Substitutions in a minibinder against prefoldin subunit 2

The target was prefoldin subunit 2 from Ochrophyta: MVDEASPDQQAVIQKYKQLESQCRQFVTKISELELERNEHDLVVRTLTPLSPTRKAFRLVGGVLVERTVASVLPSVQENRSNIQSVLENLQKMLDAKTGEMKEWKAKHNIKTQEEAQAEERRMQQQRGLEGPSEVA

The starting binder was: QSRAELEAELERALKPFVNFAVVYLDFELRVRRTGGTGRERRKLERMRREFYRLYRAFRRAWRKLQ

Predicted structure:
């Protein structure tokens, strides 16, 4: 679409792109924190069987391992919990921004490239569109 | 491979993983809190690869005992 938009139409499209960019920024931050939370979870799940109250502790034996686990596990668990709280808040913010973006899109009848292509296919199937008209 | 050899393999994989995980997670939190320099972010990526390498070695040893 190459039509020159009015200043008002340009502002509408620019705001939609800003909202879309903000949503992508939230998604990126969420993905990064999910990675960090999963790393903390990996450590917690790995070290939990090795606590002194678990049967597996004797399999890997040694006072050095016990001291390392006891000193590390509580802080890793706390950090995992803190990351989870941040993720929950970011998800709420993403949901709100996504709703704002969808309302703006619907209010101004903005269509994505994928939506326009899918609509064209449905319309061609319903109408049985003829091939290109040849003047020759 | 005997049970005893598998248990020794597990022990040999555990200590490097735990020791490195402590250093890695602490550095990752610092970089996240400060935003980090490009140099710090590249170091974090190298440490992340080593973290997962050590985890996978531990995981392989653990799986053989299950």
């Amino acid at each position: 679409m190459v039509d020159e938009a009015s200043p008002d139409q340009q502002a509408v499209i620019q705001k939609y792109k800003q909202l879309e960019s903000q949503c992508r920024q939230f998604v990126t931050k969420i993905s990064e924190l999910e990675l960090e939370r999963n790393e903390h979870d990996l450590v917690v799940r790995t070290l939990t069987p090795l606590s002194p109250t678990r049967k597996a502790f004797r399999l890997v034996g040694g006072v050095l391992v016990e001291r390392t686990v006891a000193s590390v596990l509580p802080s890793v668990q706390e950090n995992r919990s803190n990351i989870q709280s941040v993720l929950e808040n970011l998800q709420k913010m993403l949901d709100a921004k996504t709703g704002e973006m969808k309302e703006w899109k619907a209010k101004h009848n903005i269509k994505t490239q994928e939506e326009a292509q899918a609509e064209e296919r449905r319309m061609q199937q319903q109408r049985g569109l003829e091939g290109p008209s040849e003047v020759a | 491979q005997s049970r005893a050899e598998l248990e020794a393999e597990l022990e040999r994989a555990l200590k490097p993983f735990v020791n490195f995980a402590v250093v890695y997670l602490d550095f990752e939190l610092r970089v996240r809190r400060t935003g980090g320099t490009g140099r710090e972010r590249r170091k974090l990526e190298r440490m992340r690869r080593e973290f997962y390498r050590l985890y996978r070695a531990f995981r392989r040893a653990w799986r053989k005992l299950q």

Every structure and outcome described here was predicted by computer, and none was measured in a laboratory.

Trial 1. The starting binder was the first template, meaning the best design so far, and in it L25I and Y55F were predicted to diminish binding. On the binder's first helix, L25 had rested against target H40, V43 and V76, whereas the isoleucine met target S75 in a shifted pose. On the second helix, F55 kept the tyrosine's contact with target L42 and added V43 and T46. That extra packing apparently did not make up for the rearrangement, and the template stayed as it was.

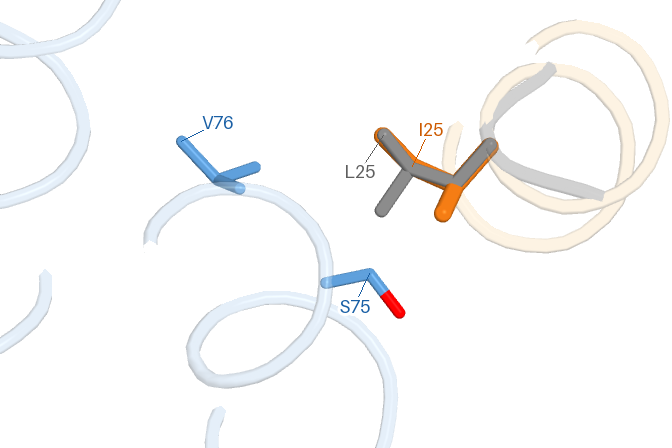
L25I is shown near target S75 and V76, with the old binder overlaid on the new pose, the old side chain gray, the new one orange and target residues blue. Each close-up shows one of several predicted models, with close polar atoms joined by dashes; only those that persist from model to model count as bonds in the text.

Trial 2. With L25W and L29H, both on the first helix, predicted affinity fell sharply. Binder L29 had lain against target N79, a turn along from L25. The variant could not be placed reliably, so its contacts were unknown, but tryptophan may have been too bulky for the space among target H40, V43 and V76.

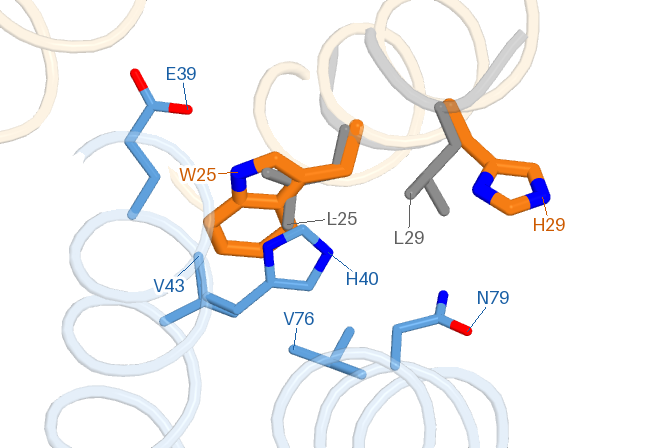
L25W and L29H are overlaid on the template's pose beside target E39, H40, V43, V76 and N79.

Trial 3. The predicted effect of L25F and R32Y was strongly negative. Binder R32, on the first helix, had packed against target L33 and formed a salt bridge with target E36. Tyrosine could not supply that charge, and phenylalanine put a rigid ring in place of leucine. Either might explain why no dependable complex emerged.

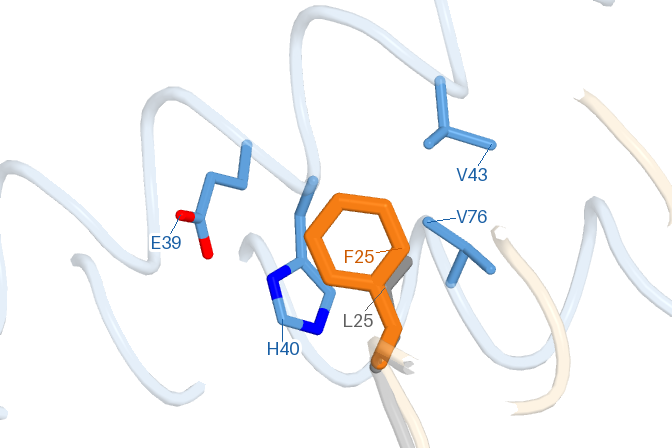
L25F appears in the template's pose with target E39, H40, V43 and V76.

Trial 4. Three first-helix substitutions, E11I, F17H and R32K, were predicted to diminish binding greatly. Binder E11 had only grazed target V60 and G61, while F17 had leaned on target T46. Lysine kept the charge that had paired R32 with target E36, although with less reach, and histidine was more polar than the phenylalanine it replaced. With the binder's placement uncertain, these effects could not be separated.

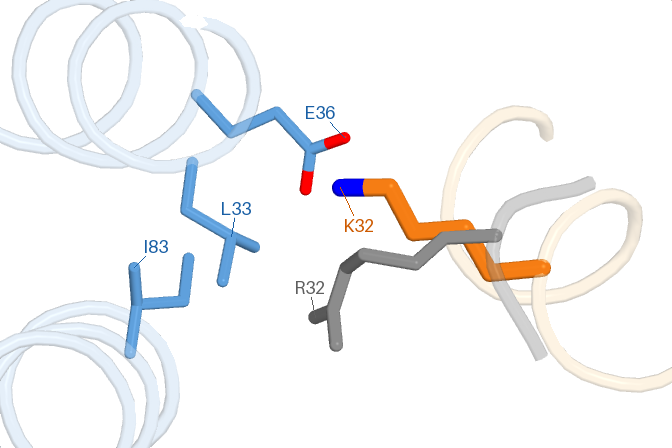
R32K is superimposed on the template's pose near target L33, E36 and I83.

Trial 5. Predicted affinity fell steeply with E28F and R48W. Binder E28, on the first helix, had sat close to the like charges of target E36 and E39, while R48, on the second, had formed a salt bridge with that same E39. The pair therefore removed an attraction along with a likely repulsion. No credible pose resulted, perhaps because two large aromatic groups suited this acidic patch poorly.

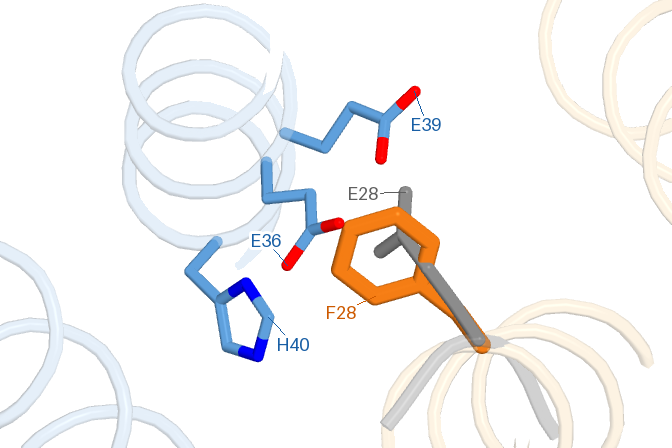
E28F is drawn in the template's pose with target E36, E39 and H40.

Trial 6. K15W and Y55M together had a large negative predicted effect. Binder K15, on the first helix, had touched target V65, and Y55 had touched target L42. Both replacements could in principle pack against such nonpolar partners, yet the variant had no clear position on the target. The earlier contacts did not explain this result.

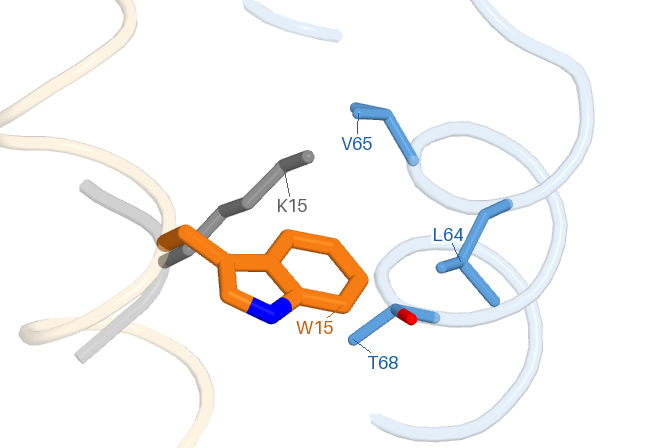
K15W is shown with target L64, V65 and T68.

Trial 7. The combination of R32W, R48K and F51I was predicted to diminish binding severely. Binder F51, on the second helix, had lain across target E39 and V43. The variant exchanged that broad ring for a smaller branched group and replaced both arginines that had paired with target E36 and E39. Its pose was unresolved, so lost packing and weaker charge pairing remained only plausible causes.

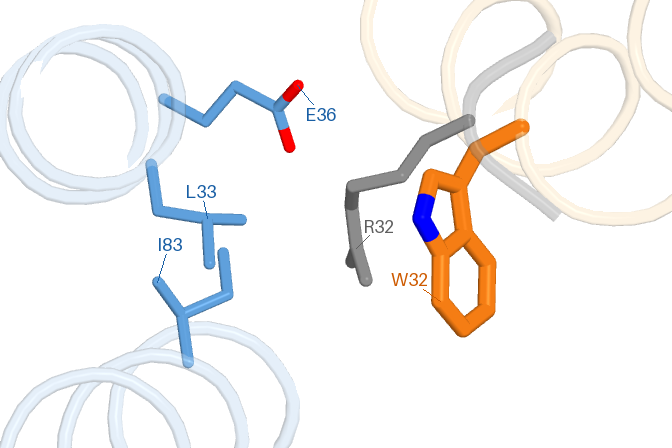
R32W is overlaid on the template's pose beside target L33, E36 and I83.

Trial 8. When F51I was paired with Y52K, predicted affinity fell a long way. These neighbouring binder rings had together covered target E39, L42 and V43. A lysine might have complemented the glutamate, but no trustworthy arrangement emerged, suggesting that the added charge could not replace the aromatic surface.

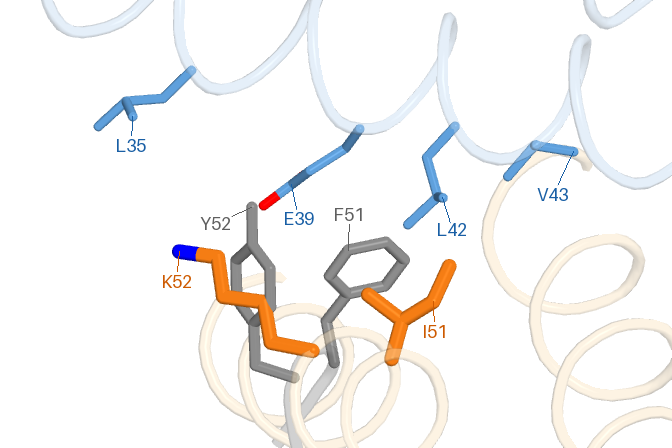
F51I and Y52K appear with target L35, E39, L42 and V43.

Trial 9. For L14F, L25H and R32W, the predicted effect was heavily negative. Binder L14 had nestled against target L50 and V60, so the substitutions altered contacts at three points along the first helix. The new contacts could not be determined. A polar ring facing target V43 and V76, and the loss of a positive partner for target E36, were both possible costs. The starting binder remained the template.

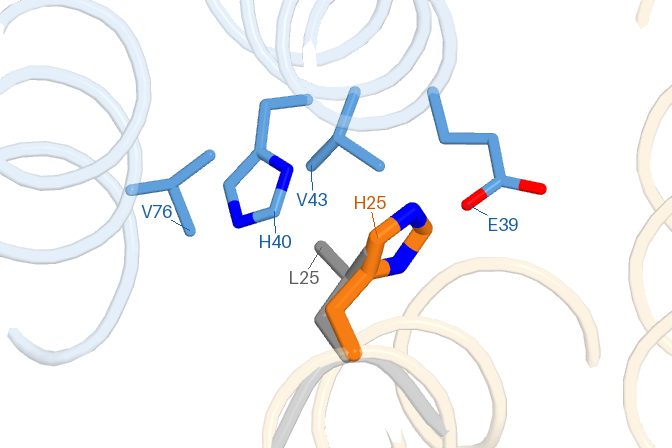
L25H is set in the template's pose among target E39, H40, V43 and V76.

Trial 10. N19M, F27H and E28Q, all on the first helix, were predicted to boost binding greatly. Binder Q28 still packed against target E36 and now formed a hydrogen bond with target E39, so the neutral amide plausibly turned a repulsion into an attraction. Binder N19 had only brushed target T68, whereas M19 lay against target F57. H27 lightly touched target L59, where F27 had lacked a steady partner. The binder also shifted: E11 gained a salt bridge to target R54, and A21 and V23 met target V43 and F57 respectively, while L14 left target V60 and V18 left target T68. No single substitution could take the credit, and all three entered the new template.

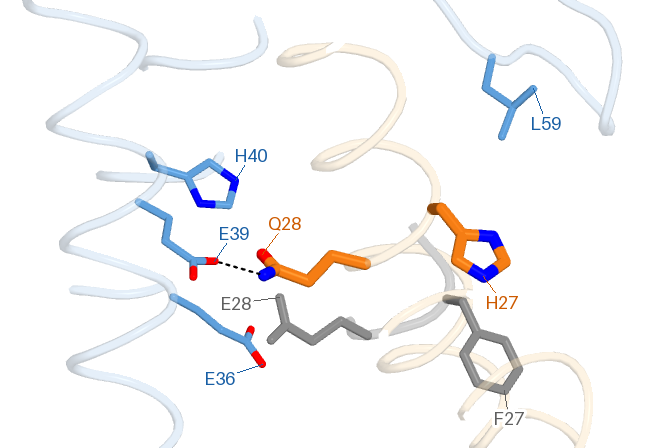
E28Q and F27H are shown with target E36, E39, H40 and L59.

Trial 11. Against this template, predicted affinity fell sharply with Q1M and Y52F. Binder Y52 had packed against target E39 and hydrogen-bonded to it, but phenylalanine, lacking the hydroxyl, settled on target L42. The pose moved, and binder E11, M19 and A21 lost their respective contacts with target R54, F57 and V43. Because binder position 1 lay in a loop with no lasting contact before or after, the missing hydroxyl was the likelier cause.

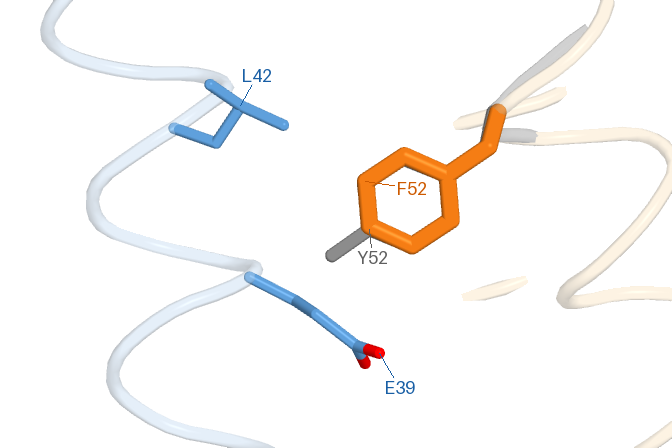
Y52F appears beside target E39 and L42, with the old binder overlaid on the new pose.

Trial 12. V22I and R48P had a strongly negative predicted effect. On the first helix, V22 had touched target R58 and V72, and isoleucine retained only V72. Proline removed the salt bridge from binder position 48 to target E39 and may also have disturbed the second helix. As the binder shifted, its V23 came away from target F57 and L59.

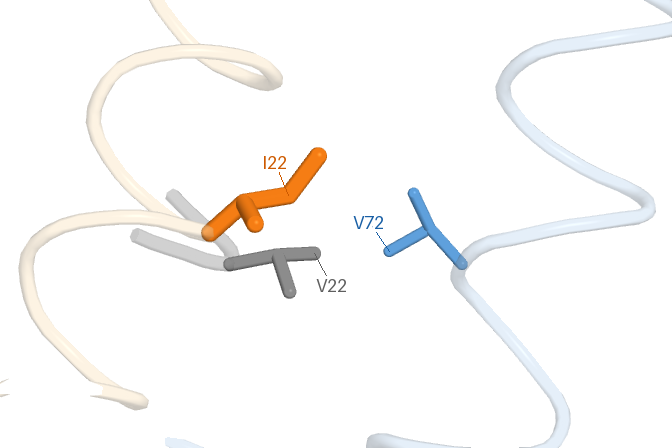
V22I is shown with target V72, with the old binder superimposed on the new pose.

Trial 13. F17I, A21Y and L25Q were predicted to diminish binding by a wide margin. Binder F17 had covered target L42 and T46, A21 had fitted against target V43, and L25 had met target H40, V43 and V76. The variant found no convincing placement. Tyrosine may have crowded a spot suited to alanine, while glutamine offered a polar group to largely nonpolar neighbours.

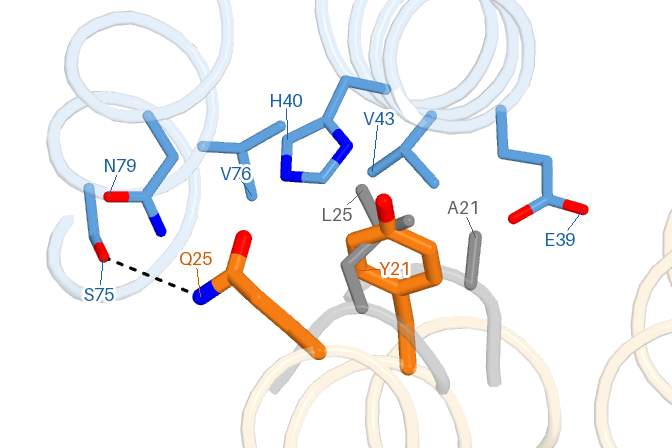
L25Q and A21Y are drawn with target E39, H40, V43, S75, V76 and N79.

Trial 14. With E11A and Y52F, predicted affinity fell steeply. Alanine gave up the salt bridge to target R54 and merely skimmed target V60 and V65. Binder F52 again traded target E39 for L42, and the pose again moved away from target F57. The similar shift in both Y52F variants suggested that the hydroxyl helped to position the binder, although the lost salt bridge could also have contributed here.

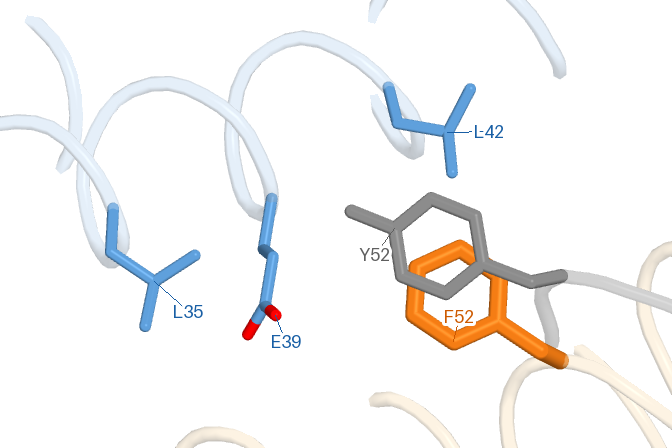
Y52F is shown near target L35, E39 and L42.

Trial 15. The predicted effect of K15E and M19D was positive. Binder K15 had no consistent partner in this template, but E15 formed a salt bridge with target K55. One turn along the first helix, D19 paired with the same lysine while keeping methionine's contact with target F57, and binder L14 gained packing against target R54. The two acids probably suited this basic stretch of the target, though their separate contributions were unknown. Both were carried into the template.

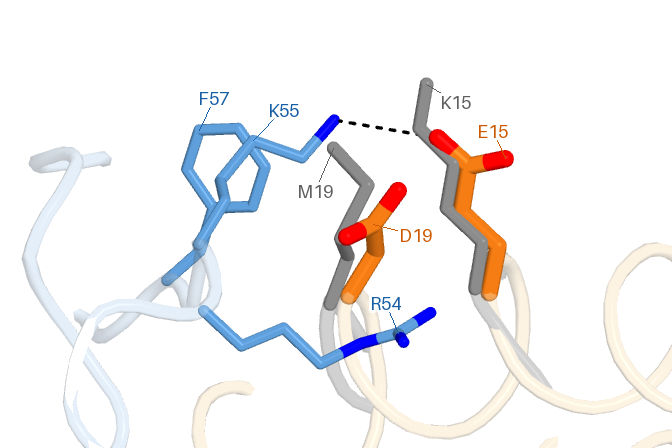
M19D and K15E appear with target R54, K55 and F57.

Trial 16. V18E, L25I and F51L were predicted to diminish binding greatly. On the first helix, V18 had touched target L47, whereas glutamate lay against target L50 and R54 and formed a salt bridge with the latter. Binder I25 kept target H40 and V43 but lost E39. L51 held none of the contacts that F51 had made with target E39, L42 and V43, and binder Y52 lost its hydrogen bond to E39. These losses seemingly outweighed both the new salt bridge and extra packing by binder F17 and R48.

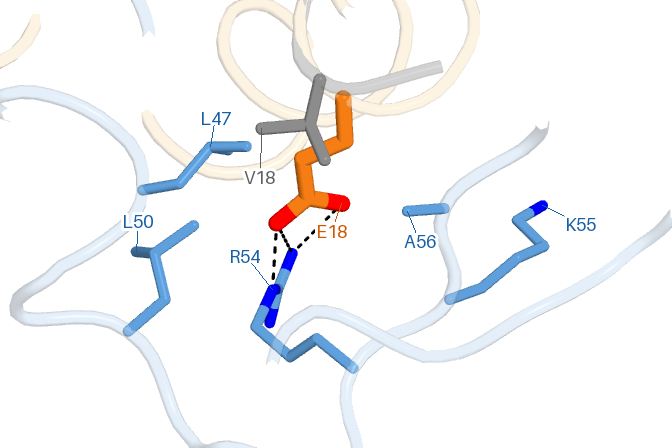
V18E is shown among target L47, L50, R54, K55 and A56.

Trial 17. Predicted affinity was essentially unchanged by D19N, H27F and W62E. Binder N19 stayed against target F57 but lost the salt bridge to target K55, while F27 packed against target L59, which histidine had only grazed. Position 62, on the binder's second helix, had no steady contact in either form. A loss and a gain may have cancelled, or each may have mattered little. The template was retained.

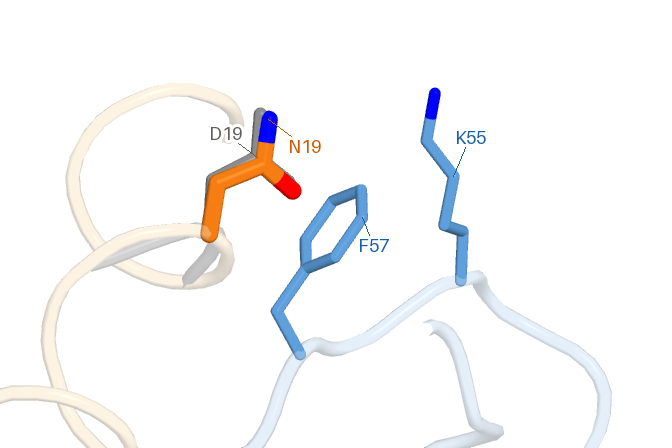
D19N is drawn beside target K55 and F57.

The best design overall came from trial 15. It differed from the start by K15E, N19D, F27H and E28Q, and its predicted affinity was far higher.

Its sequence was: QSRAELEAELERALEPFVDFAVVYLDHQLRVRRTGGTGRERRKLERMRREFYRLYRAFRRAWRKLQ

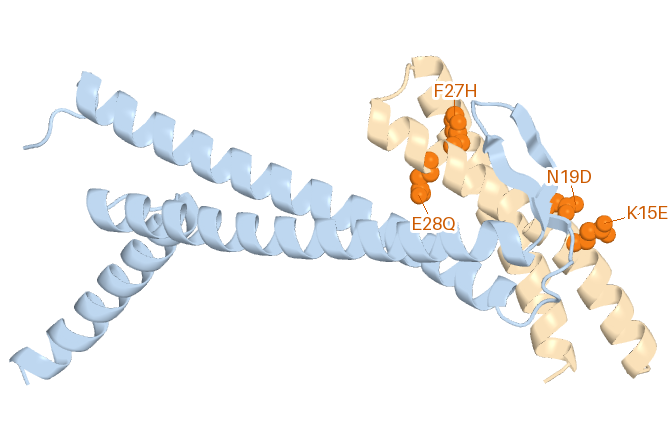
The whole final complex is shown with the target pale blue, the binder pale orange and the side chains that differ from the start as orange spheres.

The predictions favored a binder that matched two oppositely charged regions of the target. At the acidic region, they favored positive or neutral hydrogen-bond donors: binder R32 paired with target E36, R48 paired with target E39, and Y24, Q28 and Y52 hydrogen-bonded to that same E39. At the basic region, they favored acids: binder E11 faced target R54, E15 and D19 faced target K55, and D26 faced target R58. The charge at binder position 19 appeared dispensable, at least alongside H27F and W62E, while Y24 and D26 were never varied.

For packing, the predictions favored leucine at binder position 25 and a small residue at 21 against target V43, with aromatic rings at 17, 51 and 55 over target L42, V43 and T46. Binder L14, V18, V22 and V23 extended the nonpolar face toward target L47, L50, F57 and V72. Since substitutions always came in groups, these preferences were inferences. With that caution, the predictions weighed against an acid facing target E36 and E39, and against replacing binder L25, giving up R32 or R48, shrinking F51 or removing the hydroxyl of Y52.